Student: The target is the copper chaperone NosL from Flavobacteriaceae: MKYTSILLISLLILGGCKIDSDPINYGSDACHYCSMTIVDKQHATEYVTDTGKAFKFDAIECMMNDLKDTNDTKIALFLVNDFENPGQLINGTKATYLISKNITSPMGGNLSAFENRAAADSVQSELQGELFTWEELKKRLTNQ

The starting nanobody is: EVQLVESGGGLVQAGGSLRLSCVASGITIENHNLAWYRQPPGNERDWVATIVLRYTLYADSVKGRFTVSRDNAKNTLYLQMNSLEPEDTATYYCWDYNNRIWGQGTLVTVSS

Co-folded model of the target and the binder:
């Protein structure tokens, strides 16, 4: 019993995790913030803590709202879907964000994310709206 | 009640074409964000195409072969599928982002 318990603990320690994304199981995973089933590949998001735990959301605004409530600075990855390439999670801190009344998002924030500014500019020219960096978006959504 | 009903699926030879329809009832889909998804046998549902106003967007695997469009007078979303390949075999679903509702699906089988 002693050696079995030590072996299990040792295996957990030796099996240290690489910090990486966890695949979103669309149609079965639930949003951590609003509890709705995650189905929308264009808007779903994820953050991963520095211990490797993933939290999944059906929208950018849900993830940002959860981050307000957790007050947790130990997040290793902020991941968003690229609106123009759904199903591929990109680095949310380097993405460009668009709020456009013409783009419907799951929780009504009308937020979408793009791999770079040029991609977002192109969509903005067609669908209107306002562009943000990650930091500008954080301030807008948490500003009081 | 809001409903989306797909039709136009069937068996087709590789290299062939099909046009899928998604007819909406209980709502008007003009200005809605709409998409096509597909579910290959034994796999998860994959995104195919999105339409927002006149803006259209396609998965890399279908780009240049598939065209999404809508006819507001008929309250219908279309997917024109050309140069079909066996890998396109799936049940195709329309999705309305505004109402968060799926259609019931239409099966497309592409034989080699």

Tutor: Every structure and outcome here is a computed prediction, unconfirmed by experiment.

Student: Numbering each chain sequentially, the first step mutates the nanobody's arginine 100 to alanine. What happens?

Tutor: Predicted affinity is lower. In CDR3, Arg100 lies against the target's Met36 and hydrogen-bonds to its Thr37 backbone. Alanine, probably too short, makes no lasting contact.

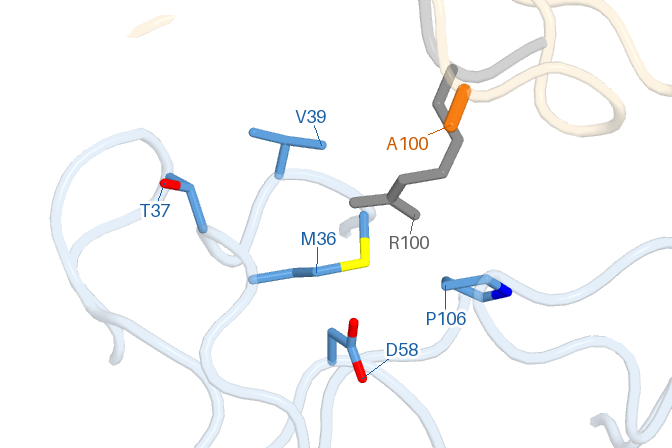
Arginine 100 to alanine near Met36 and Thr37, with the old side chain gray, the new one orange and target residues blue. In every panel, a dashed line is a polar contact in that particular model; a bond that most other predictions lack is treated as absent in the text.

Student: What about asparagine 33 to histidine with arginine 100 to isoleucine?

Tutor: Predicted binding is weaker. Asn33, in CDR1, hydrogen-bonds to the target's backbone at Asn102 and Thr104. Histidine keeps only the Thr104 bond, adding contacts with Gln42 and Phe83, while the binder's Ile100 just grazes Pro106. Either mutation could be responsible.

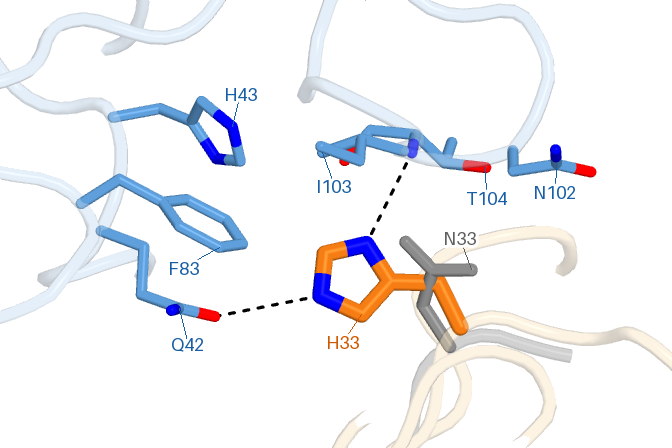
Asparagine 33 to histidine near target Gln42, Phe83 and Thr104.

Student: And asparagine 33 to threonine with tyrosine 55 to arginine?

Tutor: This is expected to be a weaker binder. Thr33 loses both backbone bonds. In CDR2, Tyr55 hydrogen-bonds to the target's Glu84 and rests on helical Val123, Glu126 and Leu127. Arginine forms salt bridges with both glutamates but leaves Leu127, and the gains apparently don't cover the combined losses.

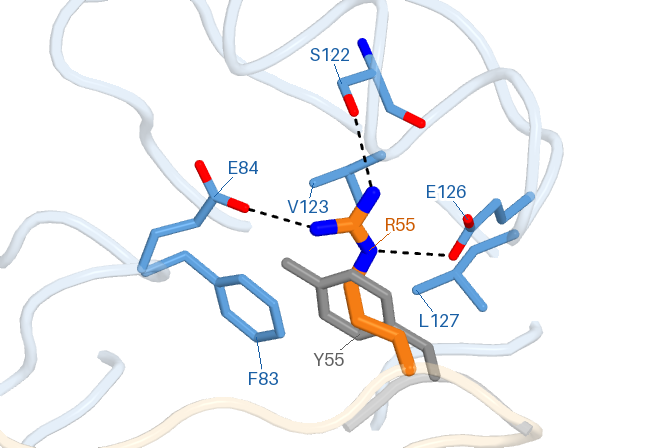
Tyrosine 55 to arginine near target Glu84, Glu126 and Leu127.

Student: Asparagine 33 to glutamine, alone?

Tutor: Predicted affinity is about the same. The longer amide gives up the target's Asn102 and Ile103 but keeps the Thr104 backbone bond, which may matter more. The starting design remains the current lead.

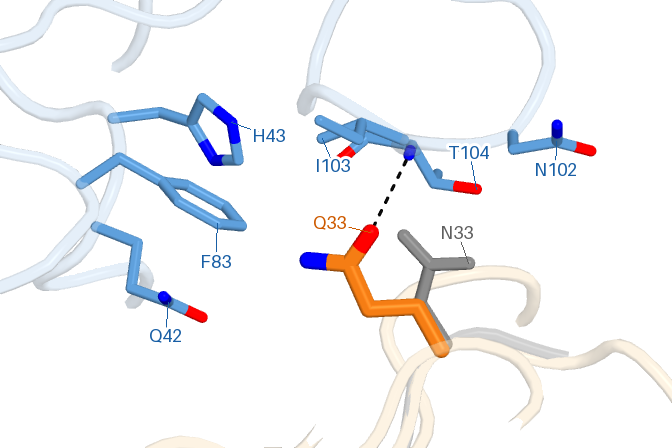
Asparagine 33 to glutamine near target Asn102, Ile103 and Thr104.

Student: How about valine 52 to proline with tyrosine 97 to leucine?

Tutor: Predicted binding is much weaker, with no reliable placement of the binder. Val52 in CDR2 touched the target's Asn102 and Leu127, while Tyr97 in CDR3 touched Asp40 and Thr104 and hydrogen-bonded to Gln42. Proline may distort its loop, and leucine cannot make that bond.

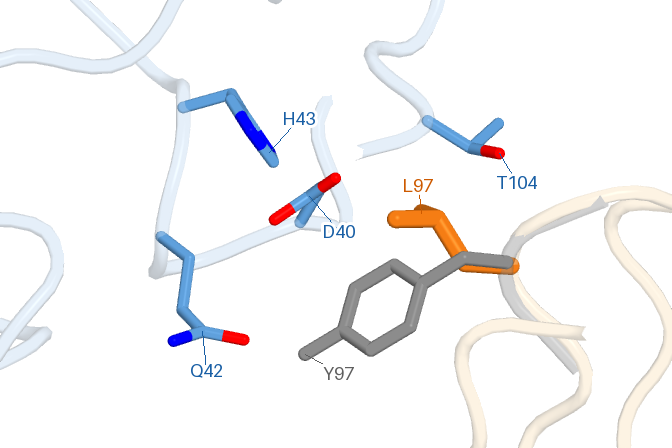
Tyrosine 97 to leucine, overlaid on the earlier pose near target Asp40 and Gln42.

Student: What does leucine 57 to phenylalanine do?

Tutor: It lowers predicted affinity sharply and leaves the pose uncertain. Leu57, in CDR2, nestles against the target's Phe83 and Glu84, where a rigid ring may not fit.

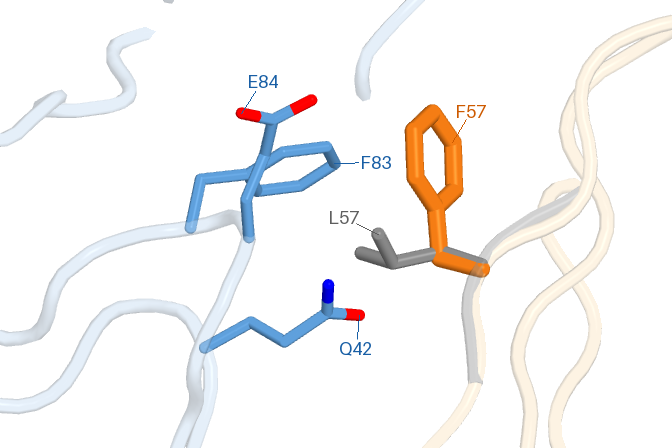
Leucine 57 to phenylalanine, overlaid on the earlier pose near target Phe83 and Glu84.

Student: And tyrosine 55 to phenylalanine?

Tutor: Predicted binding is far weaker, and no dependable pose emerges. Only the hydroxyl is removed, suggesting that its hydrogen bond to the target's Glu84 is important.

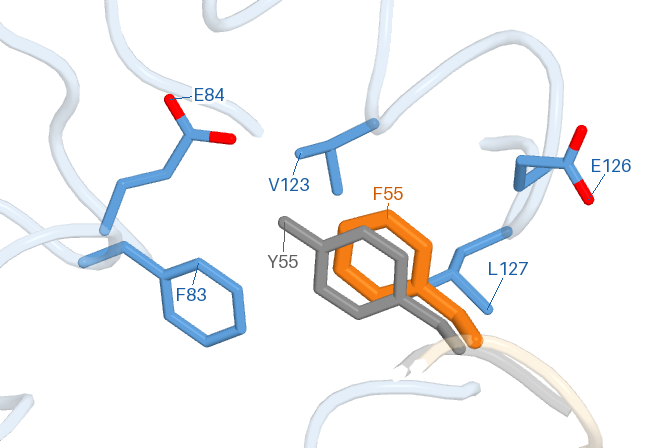
Tyrosine 55 to phenylalanine near target Glu84 and Val123.

Student: Tryptophan 95 to glycine?

Tutor: That is expected to be a much weaker binder, with no settled position. Trp95, in CDR3, covers the target's Val39. Glycine removes that hydrophobic surface and may loosen the loop.

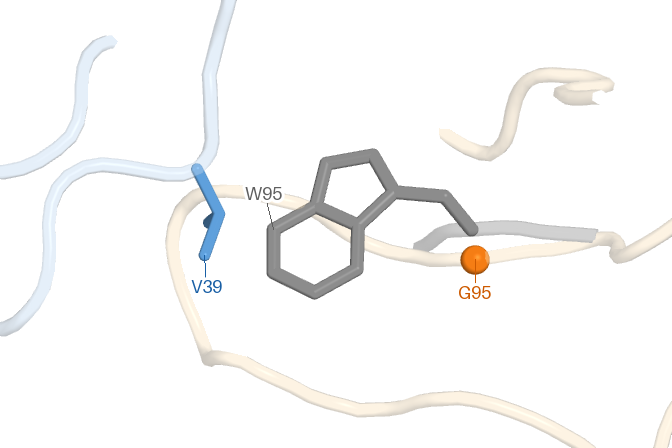
Tryptophan 95 to glycine, overlaid on the earlier pose near target Val39.

Student: What about tryptophan 95 to phenylalanine with tyrosine 97 to serine?

Tutor: Predicted affinity is higher, and this becomes the current lead. Phe95 still covers the target's Val39. Ser97 trades tyrosine's contacts for a hydrogen bond to Asp40, although the binder's Asn33 loses its Asn102 bond. This step alone cannot separate the two mutations.

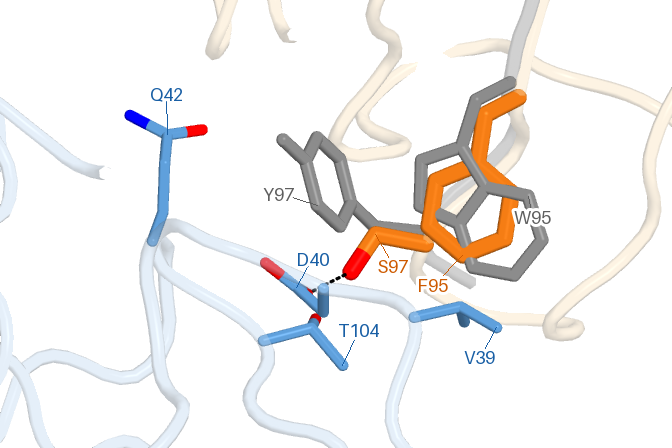
Tryptophan 95 to phenylalanine and tyrosine 97 to serine near target Val39 and Asp40.

Student: And returning phenylalanine 95 to tryptophan?

Tutor: Predicted binding is stronger, making this the current lead. The larger ring also covers the target's Val39. The binder's Asn33 regains its Asn102 bond, and its Glu44 pairs with Lys41, while the Ser97 bond to Asp40 and an Arg100 salt bridge to Asp58 disappear. Only Ser97 now differs from the start, so it earns the overall gain. That Asp40 bond cannot be the reason; perhaps a smaller residue simply fits better.

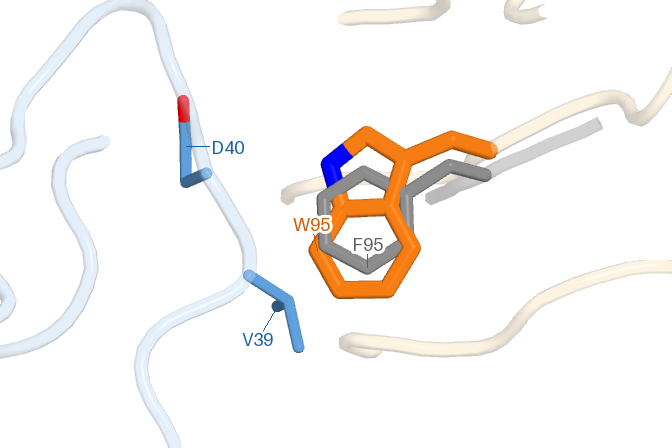
Phenylalanine 95 to tryptophan near target Val39 and Asp40.

Student: From there, asparagine 33 to arginine with serine 97 to glycine?

Tutor: Predicted affinity is essentially unchanged, so the current lead stays. Arg33 keeps the bond to the target's Thr104 backbone, forms a salt bridge with Asp40, and meets His43 and Phe83 instead of Asn102 and Ile103. Gly97 only brushes Thr104, where serine sat snugly. Gains and losses may cancel.

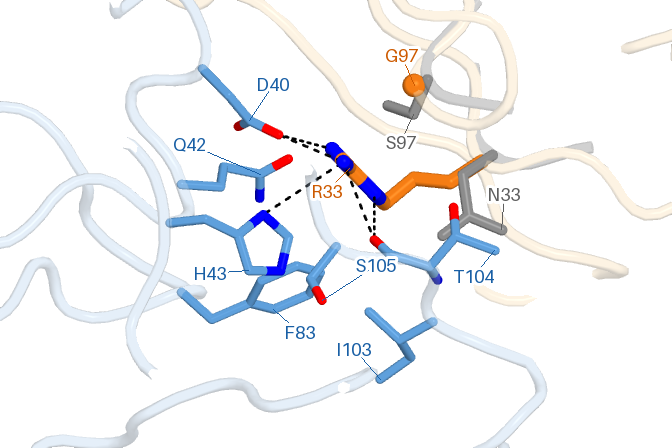
Asparagine 33 to arginine and serine 97 to glycine near target Asp40 and Thr104.

Student: Leucine 57 to histidine?

Tutor: Predicted binding is much weaker, without a trustworthy pose. A second ring fares poorly beside the target's Phe83 and Glu84, suggesting that leucine's shape matters.

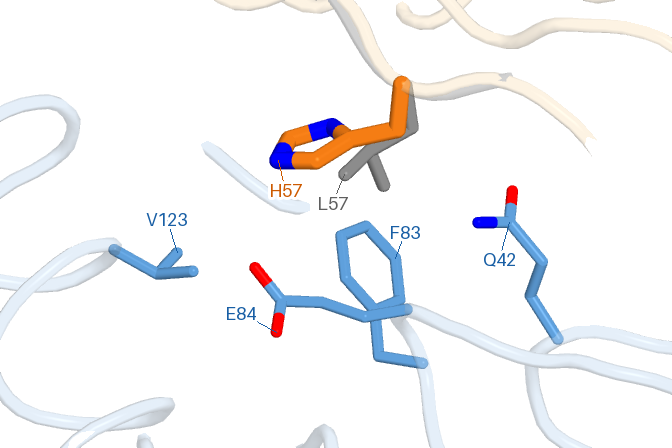
Leucine 57 to histidine, overlaid on the earlier pose near target Phe83 and Glu84.

Student: How do leucine 53 to aspartate and serine 97 to aspartate fare?

Tutor: Predicted affinity is far lower, and the binder's placement is unclear. Leu53, in CDR2, leaned on the target's Asn102, and Ser97 on Thr104. Aspartate 97 might be repelled by the target's nearby Asp40, but neither mutation is isolated.

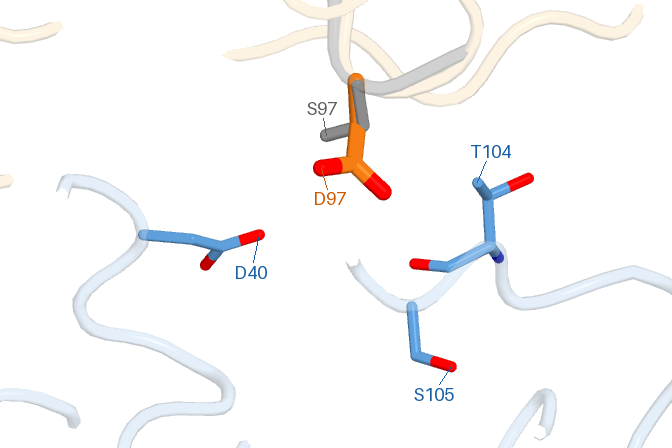
Serine 97 to aspartate, overlaid on the earlier pose near target Asp40 and Thr104.

Student: Leucine 53 to phenylalanine with tyrosine 55 to proline?

Tutor: The result is expected to be a far weaker binder, with no convincing pose. Proline removes the ring and hydroxyl that met the target's helix and Glu84. That could suffice, so phenylalanine's effect beside Asn102 is unknown.

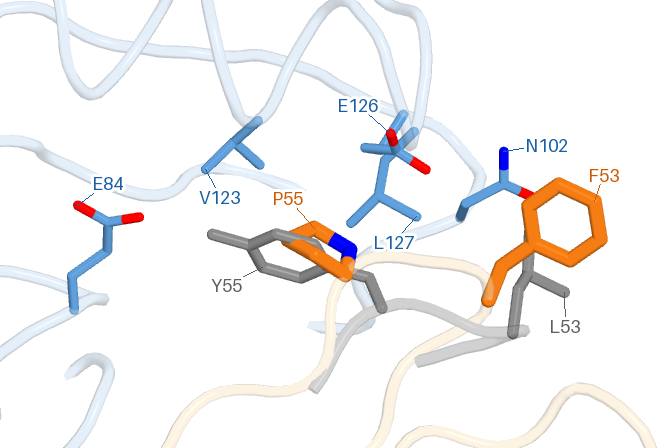
Leucine 53 to phenylalanine and tyrosine 55 to proline, overlaid on the earlier pose near target Asn102 and Glu84.

Student: What about just leucine 53 to lysine?

Tutor: Predicted binding is much weaker. Lysine keeps leucine's contact with the target's Asn102 and adds a hydrogen bond, and the binder's Ser97 bonds to Asp40. However, the binder's Asn33 loses its Asn102 bond and its packing against Ile103 and Thr104, which may be the cost.

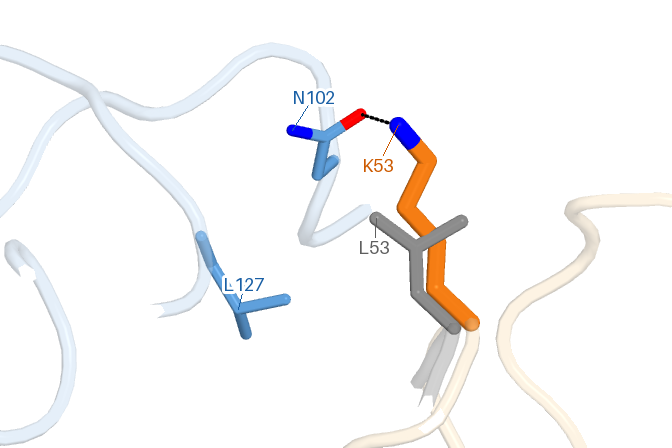
Leucine 53 to lysine near target Asn102 and Leu127.

Student: And leucine 53 to isoleucine?

Tutor: Predicted affinity is lower. Isoleucine still touches the target's Asn102, but the binder's Asn33 again loses its bond there. Glutamine 33 tolerated that loss, so the contacts don't fully explain this.

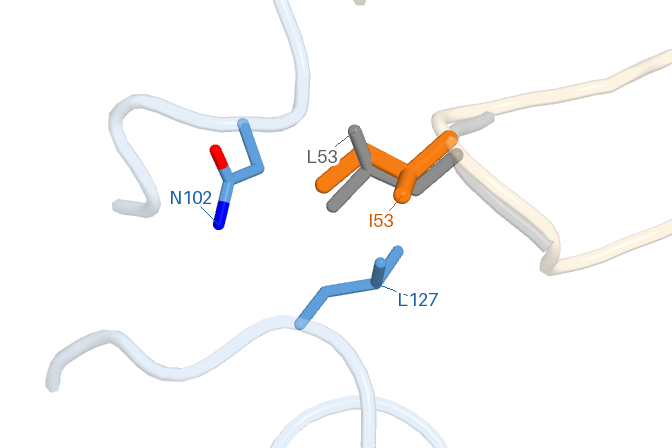
Leucine 53 to isoleucine near target Asn102 and Leu127.

Student: Asparagine 33 to glycine?

Tutor: Predicted binding is far weaker. Glycine keeps no stable hold on the target's loop from Asn102 to Thr104, supporting the idea that this position needs a side chain able to hydrogen-bond there.

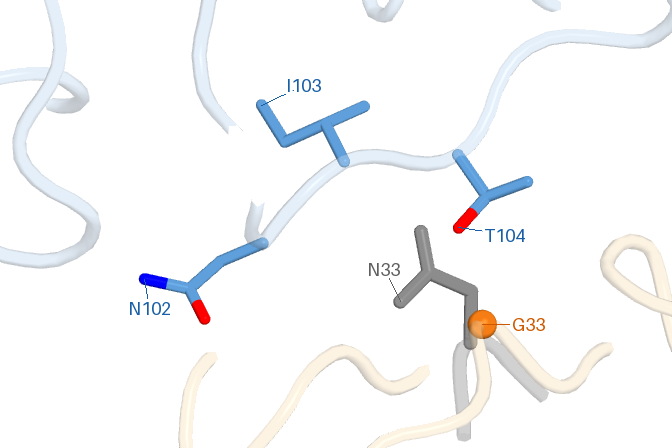
Asparagine 33 to glycine near target Asn102, Ile103 and Thr104.

Student: Threonine 50 to asparagine with leucine 53 to proline?

Tutor: Predicted affinity is much lower, and the pose is unresolved. Thr50, in CDR2, touched and hydrogen-bonded to the target's Gln42, and Leu53 met Asn102. Asparagine may misalign that bond, or proline may bend the loop.

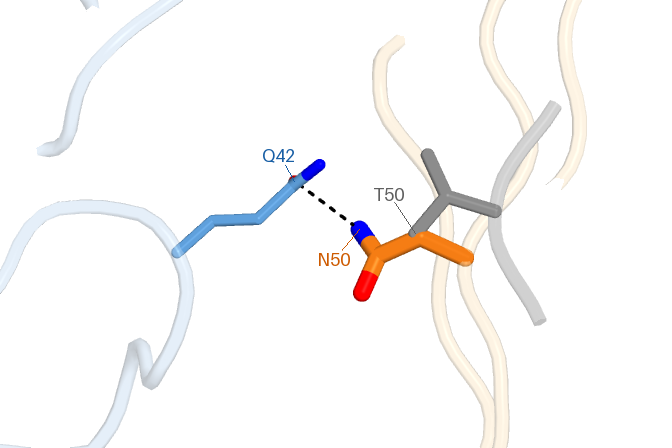
Threonine 50 to asparagine, near target Gln42.

Student: Which design is best overall?

Tutor: The one carrying only tyrosine 97 to serine. Its predicted binding is much stronger than the starting design's, and its interface is confidently modelled: EVQLVESGGGLVQAGGSLRLSCVASGITIENHNLAWYRQPPGNERDWVATIVLRYTLYADSVKGRFTVSRDNAKNTLYLQMNSLEPEDTATYYCWDSNNRIWGQGTLVTVSS

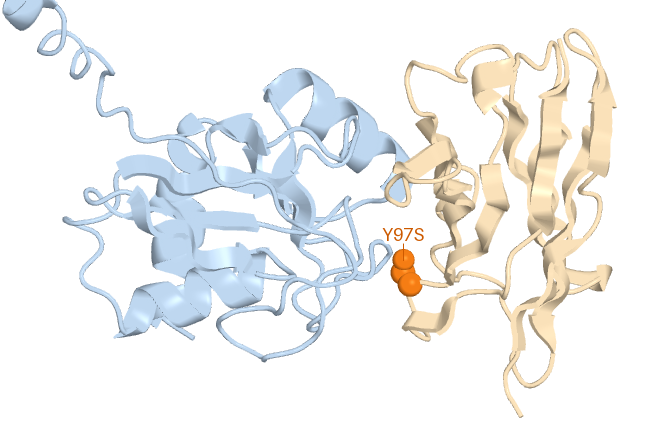
The final complex, with the target pale blue, the binder pale orange and the changed side chain as orange spheres.

Student: So what does this target want from a binder?

Tutor: The predictions favor a large aromatic at binder position 95 over the target's Val39, preferably tryptophan, and a small serine at 97 beside Thr104. Position 33 suits a polar side chain that reaches the Thr104 backbone, such as asparagine or glutamine. They favor Tyr55 with its hydroxyl on Glu84, Leu53 against Asn102, Leu57 against Phe83, and a long Arg100 reaching Met36.

The binder's framework Tyr37, Glu44, Arg45 and Asp46 hold the target's Lys41, and its Asn98 bonds to Thr104, though none was varied. Its Thr50 and Val52 also make contacts but changed only in pairs.

The predictions argue against glycine at 33 or 95, rings at 57, and even conservative swaps at 53 and 55. Prolines in CDR2 and aspartates at 53 and 97 look risky too, though they appeared only in paired mutations.